# Changing a minibinder against a FlgN family protein

The starting design is an 89-residue minibinder with three helices, set against the helices of a FlgN family protein from Syntrophothermus.

Starting design: MDEKEDTSRFRWLIRVIIYFFFQQTLLRMPFDDDDDFGSWRRRRQRRMRRFERILEEFLEEIEDDEDDDEIIDKVKRIIRRFRREADDQ

Target: MSVLEEVVEKLRREKDIFSEMLQIADRQLQLARGAEDESWLDEFLRLLELRQGLMQEVDQLTKEVEAVRARPGSYEETGEVREKYRTLVDEIKGLIAQIQAKDTTCQEIMQARLKGLEEKLGEVRTSRKANQAYRLPPGTNPAWFIDKKR

Predicted structure:
């Protein structure tokens, strides 16, 4: 496989990864909109972990593309390859913009939930004399939400 | 139902919100029109390493905290910190 074909194939893989991330972002938005049930939190966190892994793969592919393009004597590009490269980059920028739009809407929903929690805690604080709630820290920490990478 | 269940759900929701804001902030880095994709990626990677450390310190801090009111105030501060770092970097 030529140097030029290697670069284009890696960029096509990156585009496919961002397409998958857009599908995940859409599912995250649907979860945030749809339910107050407890199961949405676990699925939402799983989807965050998947996006983290996909971004790590994209970062690896970008390093490989940069390394291939840095090689002396093999970096001469034809107009056709330069056009394919530019087209793929433009498509990836478009996918990122779509992911950002879905994430912005999801962020607004999350901020509304945080505000609701703040208001609920204010009510408890006002009722503190009649409602001395006993609180214990949970014994379990979710390591998987931090990402399983090292 | 149980106050233990309410506390667990509160802390899980807080972690979801923080982790989501962290990932969203990393993806929102601007593209310049004349910027190559690799330059954008390197800036995002550098920001990610800094934010990961801040996030780890914050998560450690809230595990020691028993007061939900203090946790919400700290969540507001870390969100502002992420936004401030994103604006300047």
């Amino acid at each position: 496989m030529s140097v030029l074909e290697e670069v284009v194939e890696k960029l096509r893989r990156e585009k496919d990864i961002f397409s998958e991330m857009l599908q995940i972002a859409d599912r995250q938005l649907q979860l945030a909109r749809g339910a107050e049930d407890e199961s949405w939190l676990d699925e939402f966190l799983r989807l965050l972990e998947l996006r983290q892994g996909l971004m790590q793969e994209v970062d690896q592919l970008t390093k490989e593309v940069e390394a291939v393009r840095a090689r002396p004597g093999s970096y001469e590009e034809t107009g056709e390859v330069r056009e394919k490269y530019r087209t793929l980059v433009d498509e990836i920028k478009g996918l990122i913009a779509q992911i950002q739009a879905k994430d912005t809407t999801c962020q607004e929903i999350m901020q509304a939930r945080l505000k609701g929690l703040e208001e609920k805690l204010g009510e408890v604080r006002t009722s503190r004399k009649a409602n001395q709630a006993y609180r214990l820290p949970p014994g379990t920490n979710p390591a998987w939400f931090i990402d399983k990478k090292r | 139902m149980d106050e233990k269940e309410d506390t667990s759900r509160f802390r899980w929701l807080i972690r979801v919100i923080i982790y989501f804001f962290f990932q969203q902030t990393l993806l929102r880095m601007p593209f310049d029109d004349d910027d190559d994709f690799g330059s954008w990626r390197r800036r995002r990677q550098r920001r990610m390493r800094r934010f990961e450390r801040i996030l780890e310190e914050f998560l450690e801090e809230i595990e020691d905290d028993e007061d939900d009111d203090e946790i919400i105030d700290k969540v507001k501060r870390i969100i502002r910190r992420f936004r401030r770092e994103a604006d300047d970097q």

Binder helix 1 lies along a largely nonpolar surface that includes target L41, F44, L48 and M110. The following loop reaches target I92 and I96, helix 2 offers arginines to target E14, D59 and E66, and helix 3 meets the stretch from target L114 to R125.

All structures and outcomes here are computed rather than measured, with each change in binding reflecting how a structure prediction model rates that variant's interface. Each design is built on the best so far, called the baseline. Residues belong to the binder unless marked as the target's.

## 1. R9E

R9 in helix 1 forms a salt bridge with target E38. What does reversing its charge do?

The design ranks about the same, and the baseline stays. E9 now puts a negative charge near target E38, so the lack of a penalty suggests that this pairing contributes little.

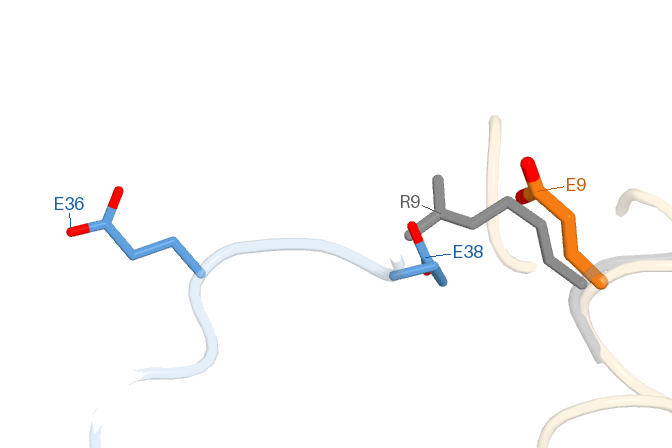
R9E beside target E36 and E38, with the old side chain in gray, the new one in orange and target residues in blue. Each close-up shows one of several predicted models, with close polar atoms joined by dashes; the text counts only contacts that most of the models share.

## 2. D69P

D69 in helix 3 forms a salt bridge with target R125. How does proline fare in its place?

Predicted affinity is essentially unchanged, so D69 stays. P69 only grazes target R125, and the binder repositions: L27 reaches target M55, while F37 leaves target F18 and both D68 and I72 leave target L121. The salt bridge appears dispensable, though the movement complicates that reading.

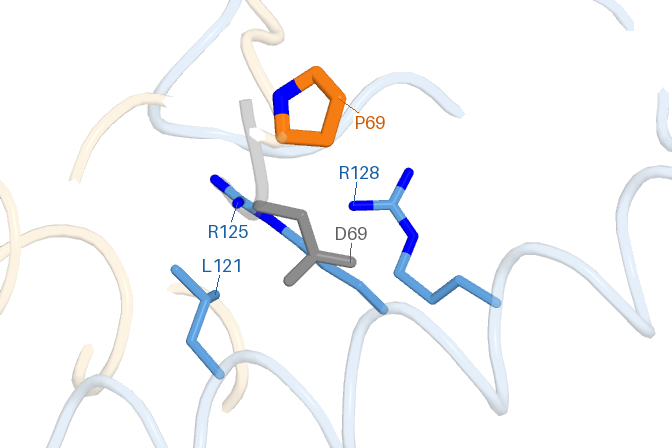
D69P with target L121, R125 and R128.

## 3. F31K

F31 in the loop rests against target K93 and I96. What happens when its aromatic ring gives way to a flexible, positive lysine?

The design ranks better and becomes the baseline. K31 itself makes no lasting contact, but the binder settles differently. Y19 meets target L45, Q23 hydrogen-bonds to target R51 and L27 meets target M55, while F37 loses target F18 and V75 loses target L114. The benefit probably comes from this rearrangement, which removing the ring may allow.

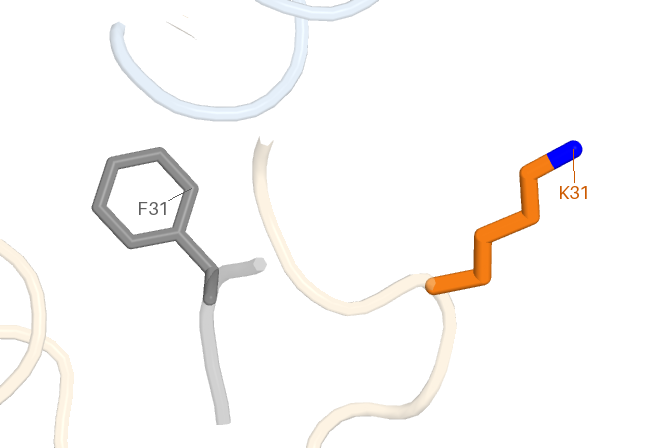
F31K, with the old binder laid onto the new pose and no target residue close enough to draw.

## 4. M29Y

In the new baseline, loop residue M29 lies against target K93 and I96. How does tyrosine compare?

The two perform about equally in silico, and M29 is kept. Y29 touches target K93 and hydrogen-bonds to it, but no longer reaches target I96. The polar gain may simply offset the nonpolar loss.

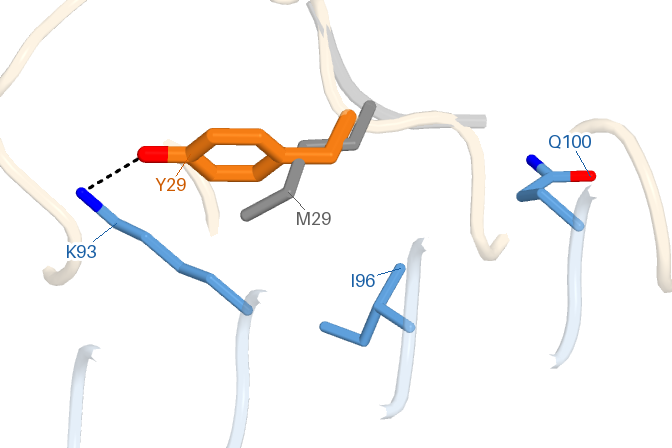
M29Y with target K93, I96 and Q100.

## 5. R44K

R44 in helix 2 touches target M55 and forms a salt bridge with target D59. Does it matter if lysine supplies the charge?

Predicted binding holds steady, leaving the baseline as it is. K44 keeps the salt bridge but loses target M55, which L26 now touches. R42 also gains contact with target E66, and V75 with target L114. Either positive side chain seems adequate here.

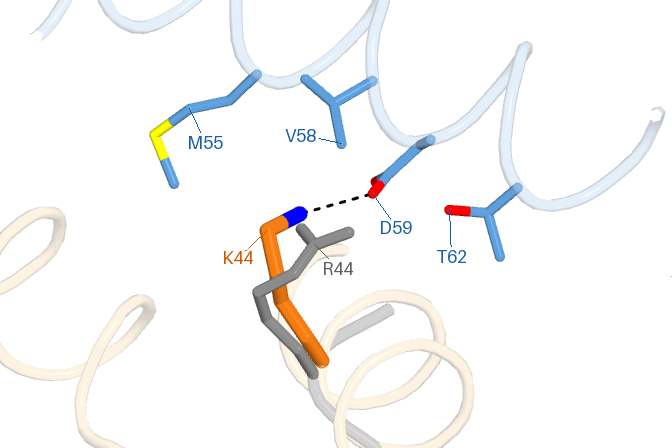
R44K with target M55, V58, D59 and T62.

## 6. R41L

R41 in helix 2 forms a salt bridge with target E14 and a hydrogen bond with target T62. What follows from leucine, which can make neither?

The ranking hardly moves, and R41 remains. The leucine lies against target V58 and T62 in an adjusted pose. Contacts form with target I99 and L114, others with target K93 and Q56 lapse, and R49 moves away from the like charge of target K63. These exchanges may compensate for the lost polar bonds.

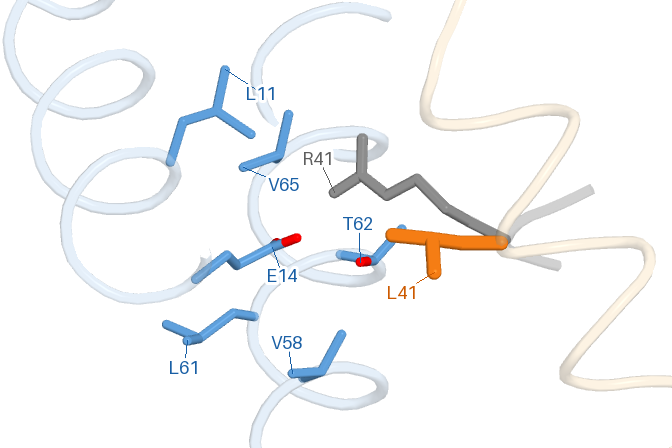
R41L with nearby target residues, including E14, V58 and T62.

## 7. V16L

V16 in helix 1 sits against target L41 and F44. Leucine is also nonpolar and has one more carbon. What is its effect?

Predicted affinity is lower, so the change is dropped. L16 touches target M110 instead of valine's partners, and as the binder moves, L13 loses target L41 and Y19 loses target L45. The longer side chain probably cannot fit valine's space and displaces the helix.

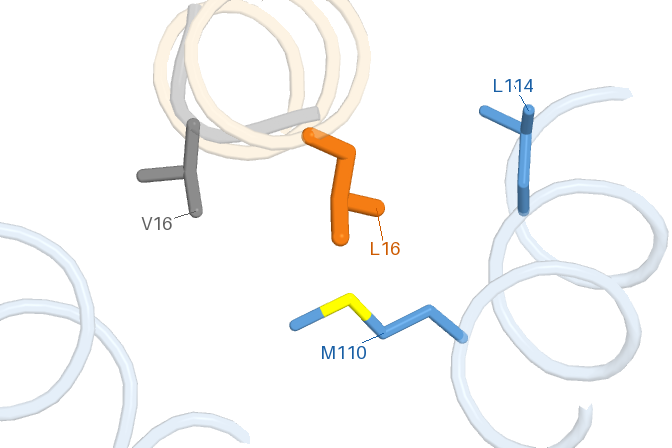
V16L with target M110 and L114, the old binder laid onto the new pose.

## 8. F20W

F20 in helix 1 contacts target F44, L48, D103, C106 and Q107. How does the larger ring system of tryptophan fare?

It underperforms in silico and is not kept. W20 retains all those partners and adds target M110. Elsewhere, R42 gains contact with target E66, but V16 loses target L41 and M48 loses target Q56. Extra bulk may crowd this site, so touching more residues need not mean fitting them better.

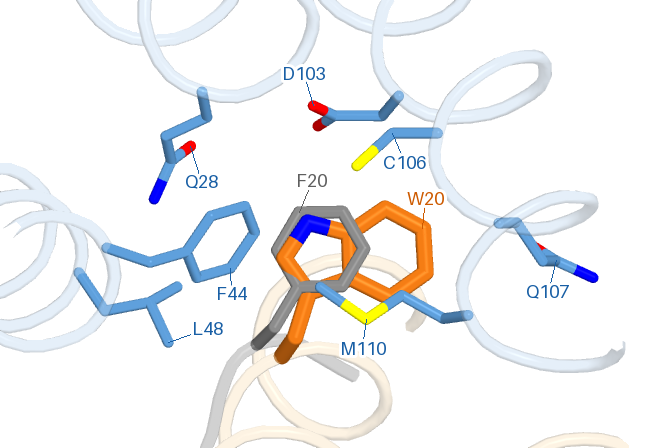
F20W among target Q28, F44, L48, D103, C106, Q107 and M110.

## 9. K74R

K74 in helix 3 has no consistent partner on the target. What does arginine do here?

The design ranks level with the baseline, which stays. R74 finds no partner either, as is reasonable for a change that preserves charge outside the main interface.

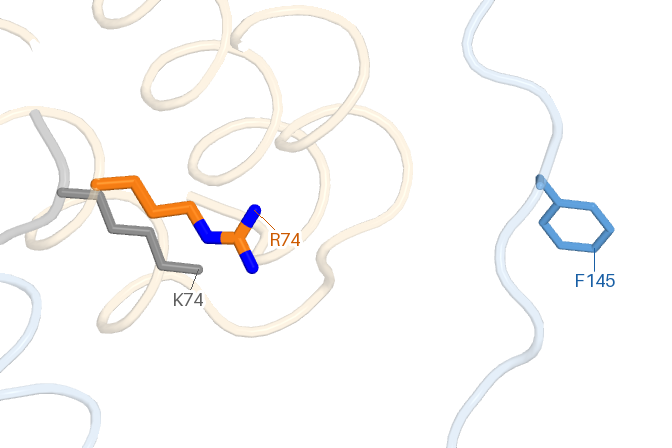
K74R with target F145.

## 10. E57M

E57 in helix 2 makes no sustained contact with the target. What comes of trading its negative charge for nonpolar methionine?

Predicted affinity is about the same, and E57 is retained. M57 also fails to engage the target. A nonpolar side chain presumably offers little without a surface to bury itself against.

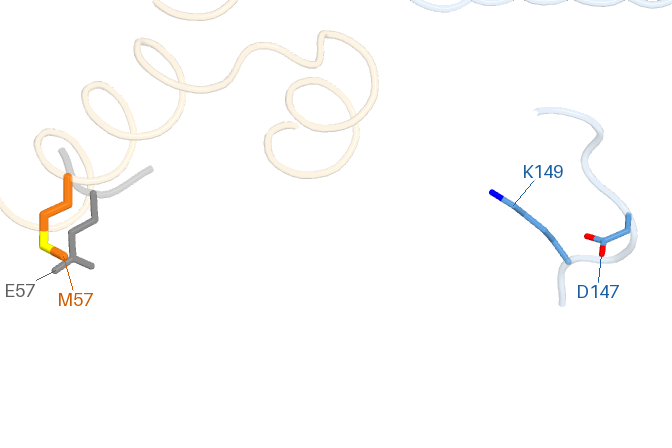
E57M with target D147 and K149.

## 11. R50E

R50, also in helix 2, lacks a regular target contact. Does reversing its charge affect the ranking?

There is no appreciable difference, and the baseline stands. E50 is just as unengaged, suggesting that the modelled interface is insensitive to charge at this position.

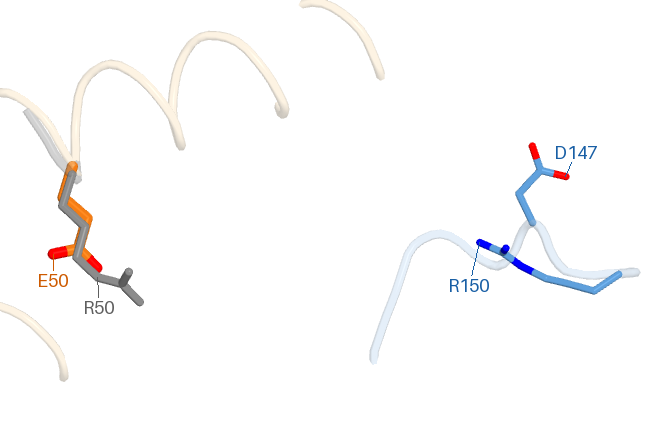
R50E with target D147 and R150.

## 12. R49E

R49 in helix 2 lies near another positive residue, target K63. What happens when it becomes a negative glutamate?

Predicted binding is comparable, so R49 stays. The like-charge pairing disappears and R42 gains contact with target E66, but E49 forms no lasting salt bridge. The original repulsion may be mild, since water screens charges on flexible side chains.

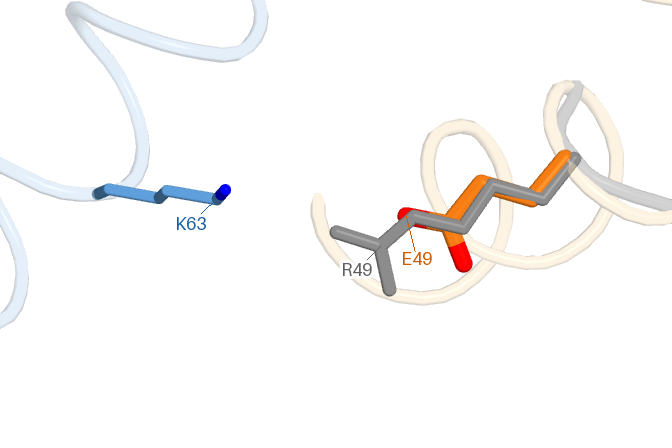
R49E with target K63.

## 13. D68K

D68 in helix 3 touches target L121. How does a longer, oppositely charged lysine compare?

The design outperforms the baseline in silico and replaces it, carrying F31K+D68K forward. K68 still touches target L121, while F10 loses its contact with that residue. Lysine's hydrocarbon stem may suit a leucine neighbor better than aspartate does, but the contacts do not explain the gain.

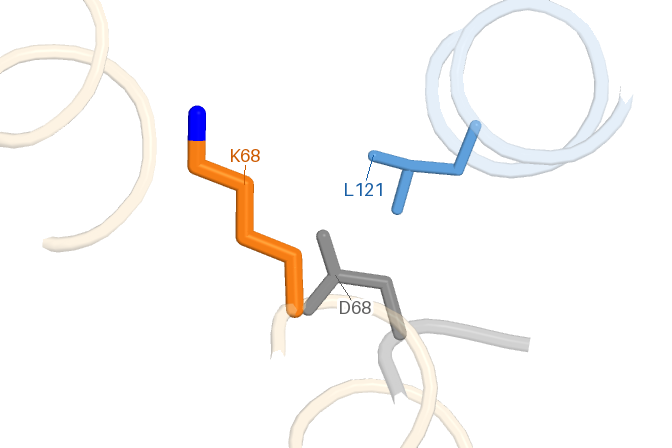
D68K with target L121.

## 14. F20A

In this baseline, F20 touches target F44, L48, D103, C106, Q107 and M110. What results from cutting it back to alanine's methyl group?

Predicted binding is far stronger, and F20A+F31K+D68K becomes the baseline. A20 touches only target F44 and L48, and the binder reseats itself. Q24 meets target D103, L27 trades target M55 for target I96, and T25 takes over from Q24 in hydrogen-bonding to target Q107. R41 loses its salt bridge with target E14.

Together with the tryptophan result, this suggests that a ring at position 20 props helix 1 out of its preferred position. Alanine keeps a nonpolar contact, needs little room and is well suited to helices.

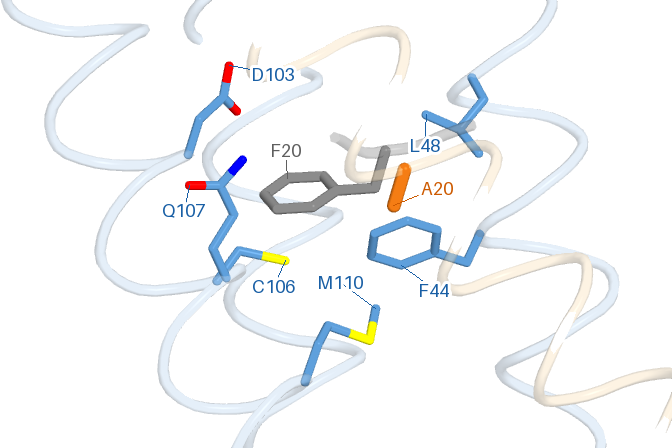
F20A among target F44, L48, D103, C106, Q107 and M110.

## 15. Q24N

Q24 in helix 1 now lies against target D103 and Q107. Asparagine carries the same amide on a side chain one carbon shorter. How does it rank?

It ranks worse, and Q24 stays. N24 keeps both partners and hydrogen-bonds to target Q107, while other residues gain contacts with target L48, D59 and L121. However, the hydrogen bonds from Q23 to target R51 and from T25 to target Q107 disappear. The shorter amide may form its own bond at its neighbors' expense, and asparagine is also less favorable in helices.

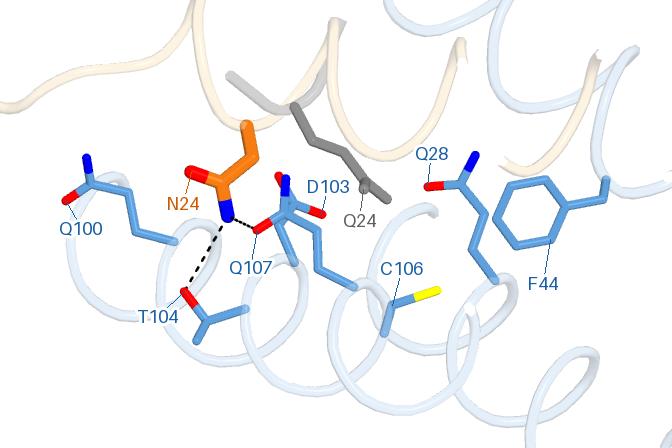
Q24N with surrounding target residues, including Q100, D103 and Q107.

## 16. I72L

I72 in helix 3 contacts target L117 and E118. What does its differently branched isomer, leucine, do?

Predicted affinity is little changed, so I72 is kept. L72 holds both partners and adds target L121. In helix 1, W12 reaches target T140 and Y19 reaches target P142 and F145, while F10 loses target L117 and V16 loses target F44. The gains and losses plausibly balance.

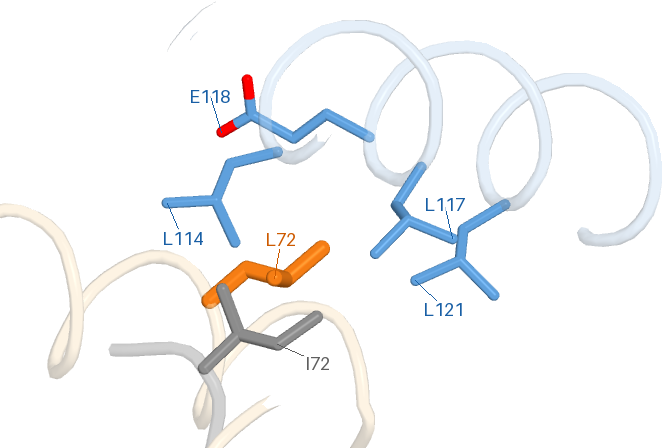
I72L with target L114, L117, E118 and L121.

## 17. A20E

A20 sits against target F44 and L48. How does glutamate, midsized and negatively charged, fare here?

Predicted binding is far weaker, and alanine is retained. E20 loses both nonpolar contacts and brings its charge close to target D103. The binder moves, with L27 gaining target M55, T25 losing its hydrogen bond to target Q107 and V75 losing target L114. Repulsion and the cost of burying a charge in a tight, partly nonpolar site are the likely causes.

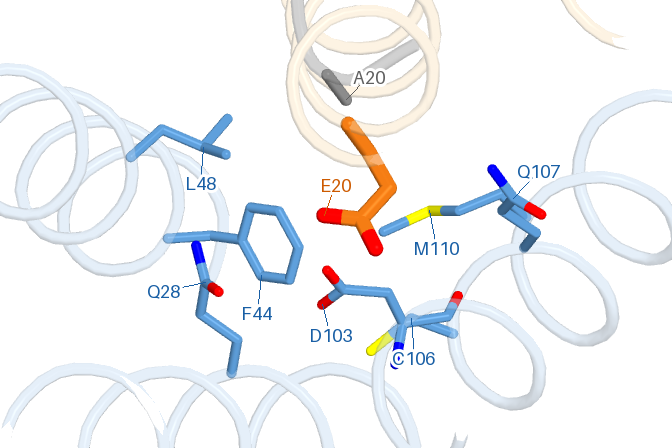
A20E among target Q28, F44, L48, D103, C106, Q107 and M110.

## The resulting design and what the target favors

The best design overall is F20A+F31K+D68K. It ranks far better than the start, and its interface is predicted with confidence.

Final design: MDEKEDTSRFRWLIRVIIYAFFQQTLLRMPKDDDDDFGSWRRRRQRRMRRFERILEEFLEEIEDDEDKDEIIDKVKRIIRRFRREADDQ

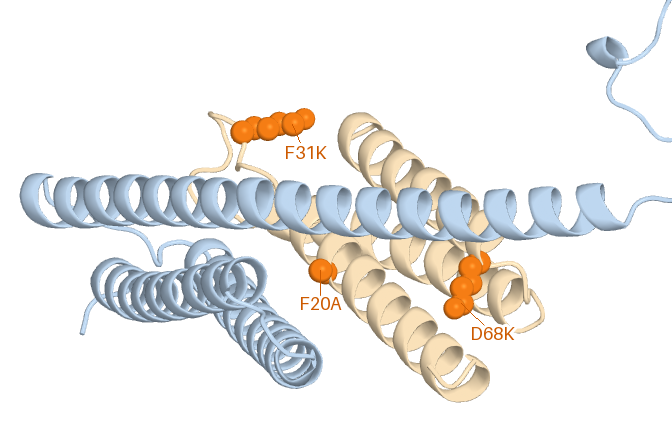
The whole final complex, with the target in pale blue, the binder in pale orange and side chains that differ from the start as orange spheres.

In the predictions, helix 1 carries much of the interface. W12, L13, V16, I17, A20 and F21 cover the nonpolar surface around target L41, F44, L48, M110 and L114. Small nonpolar side chains are favored at its center: alanine at 20, and valine over leucine at 16. Beside them, Q23, Q24 and T25 form a polar edge against target R51, D103 and Q107, with glutamine preferred to asparagine at 24.

L27, M29, P30, F37 and W40 supply nonpolar contacts around target I92, K93 and I96, while position 31 does better with lysine than phenylalanine. Helix 2 presents positive residues to target D59 and E66, although lysine at 44 and leucine at 41 are each tolerated. Helix 3 covers target L114, L117 and L121, favoring lysine over aspartate at 68 and accepting isoleucine or leucine at 72. Preferences at untested positions rest on modelled contacts alone.

The predictions argue against extra bulk at 16 or 20, a shortened amide at 24 and especially a negative charge at 20 beside target D103. They show little response to the outlying salt bridges at 9 and 69, and favor side chains that appear to let helix 1 sit snugly with its hydrogen bonds intact.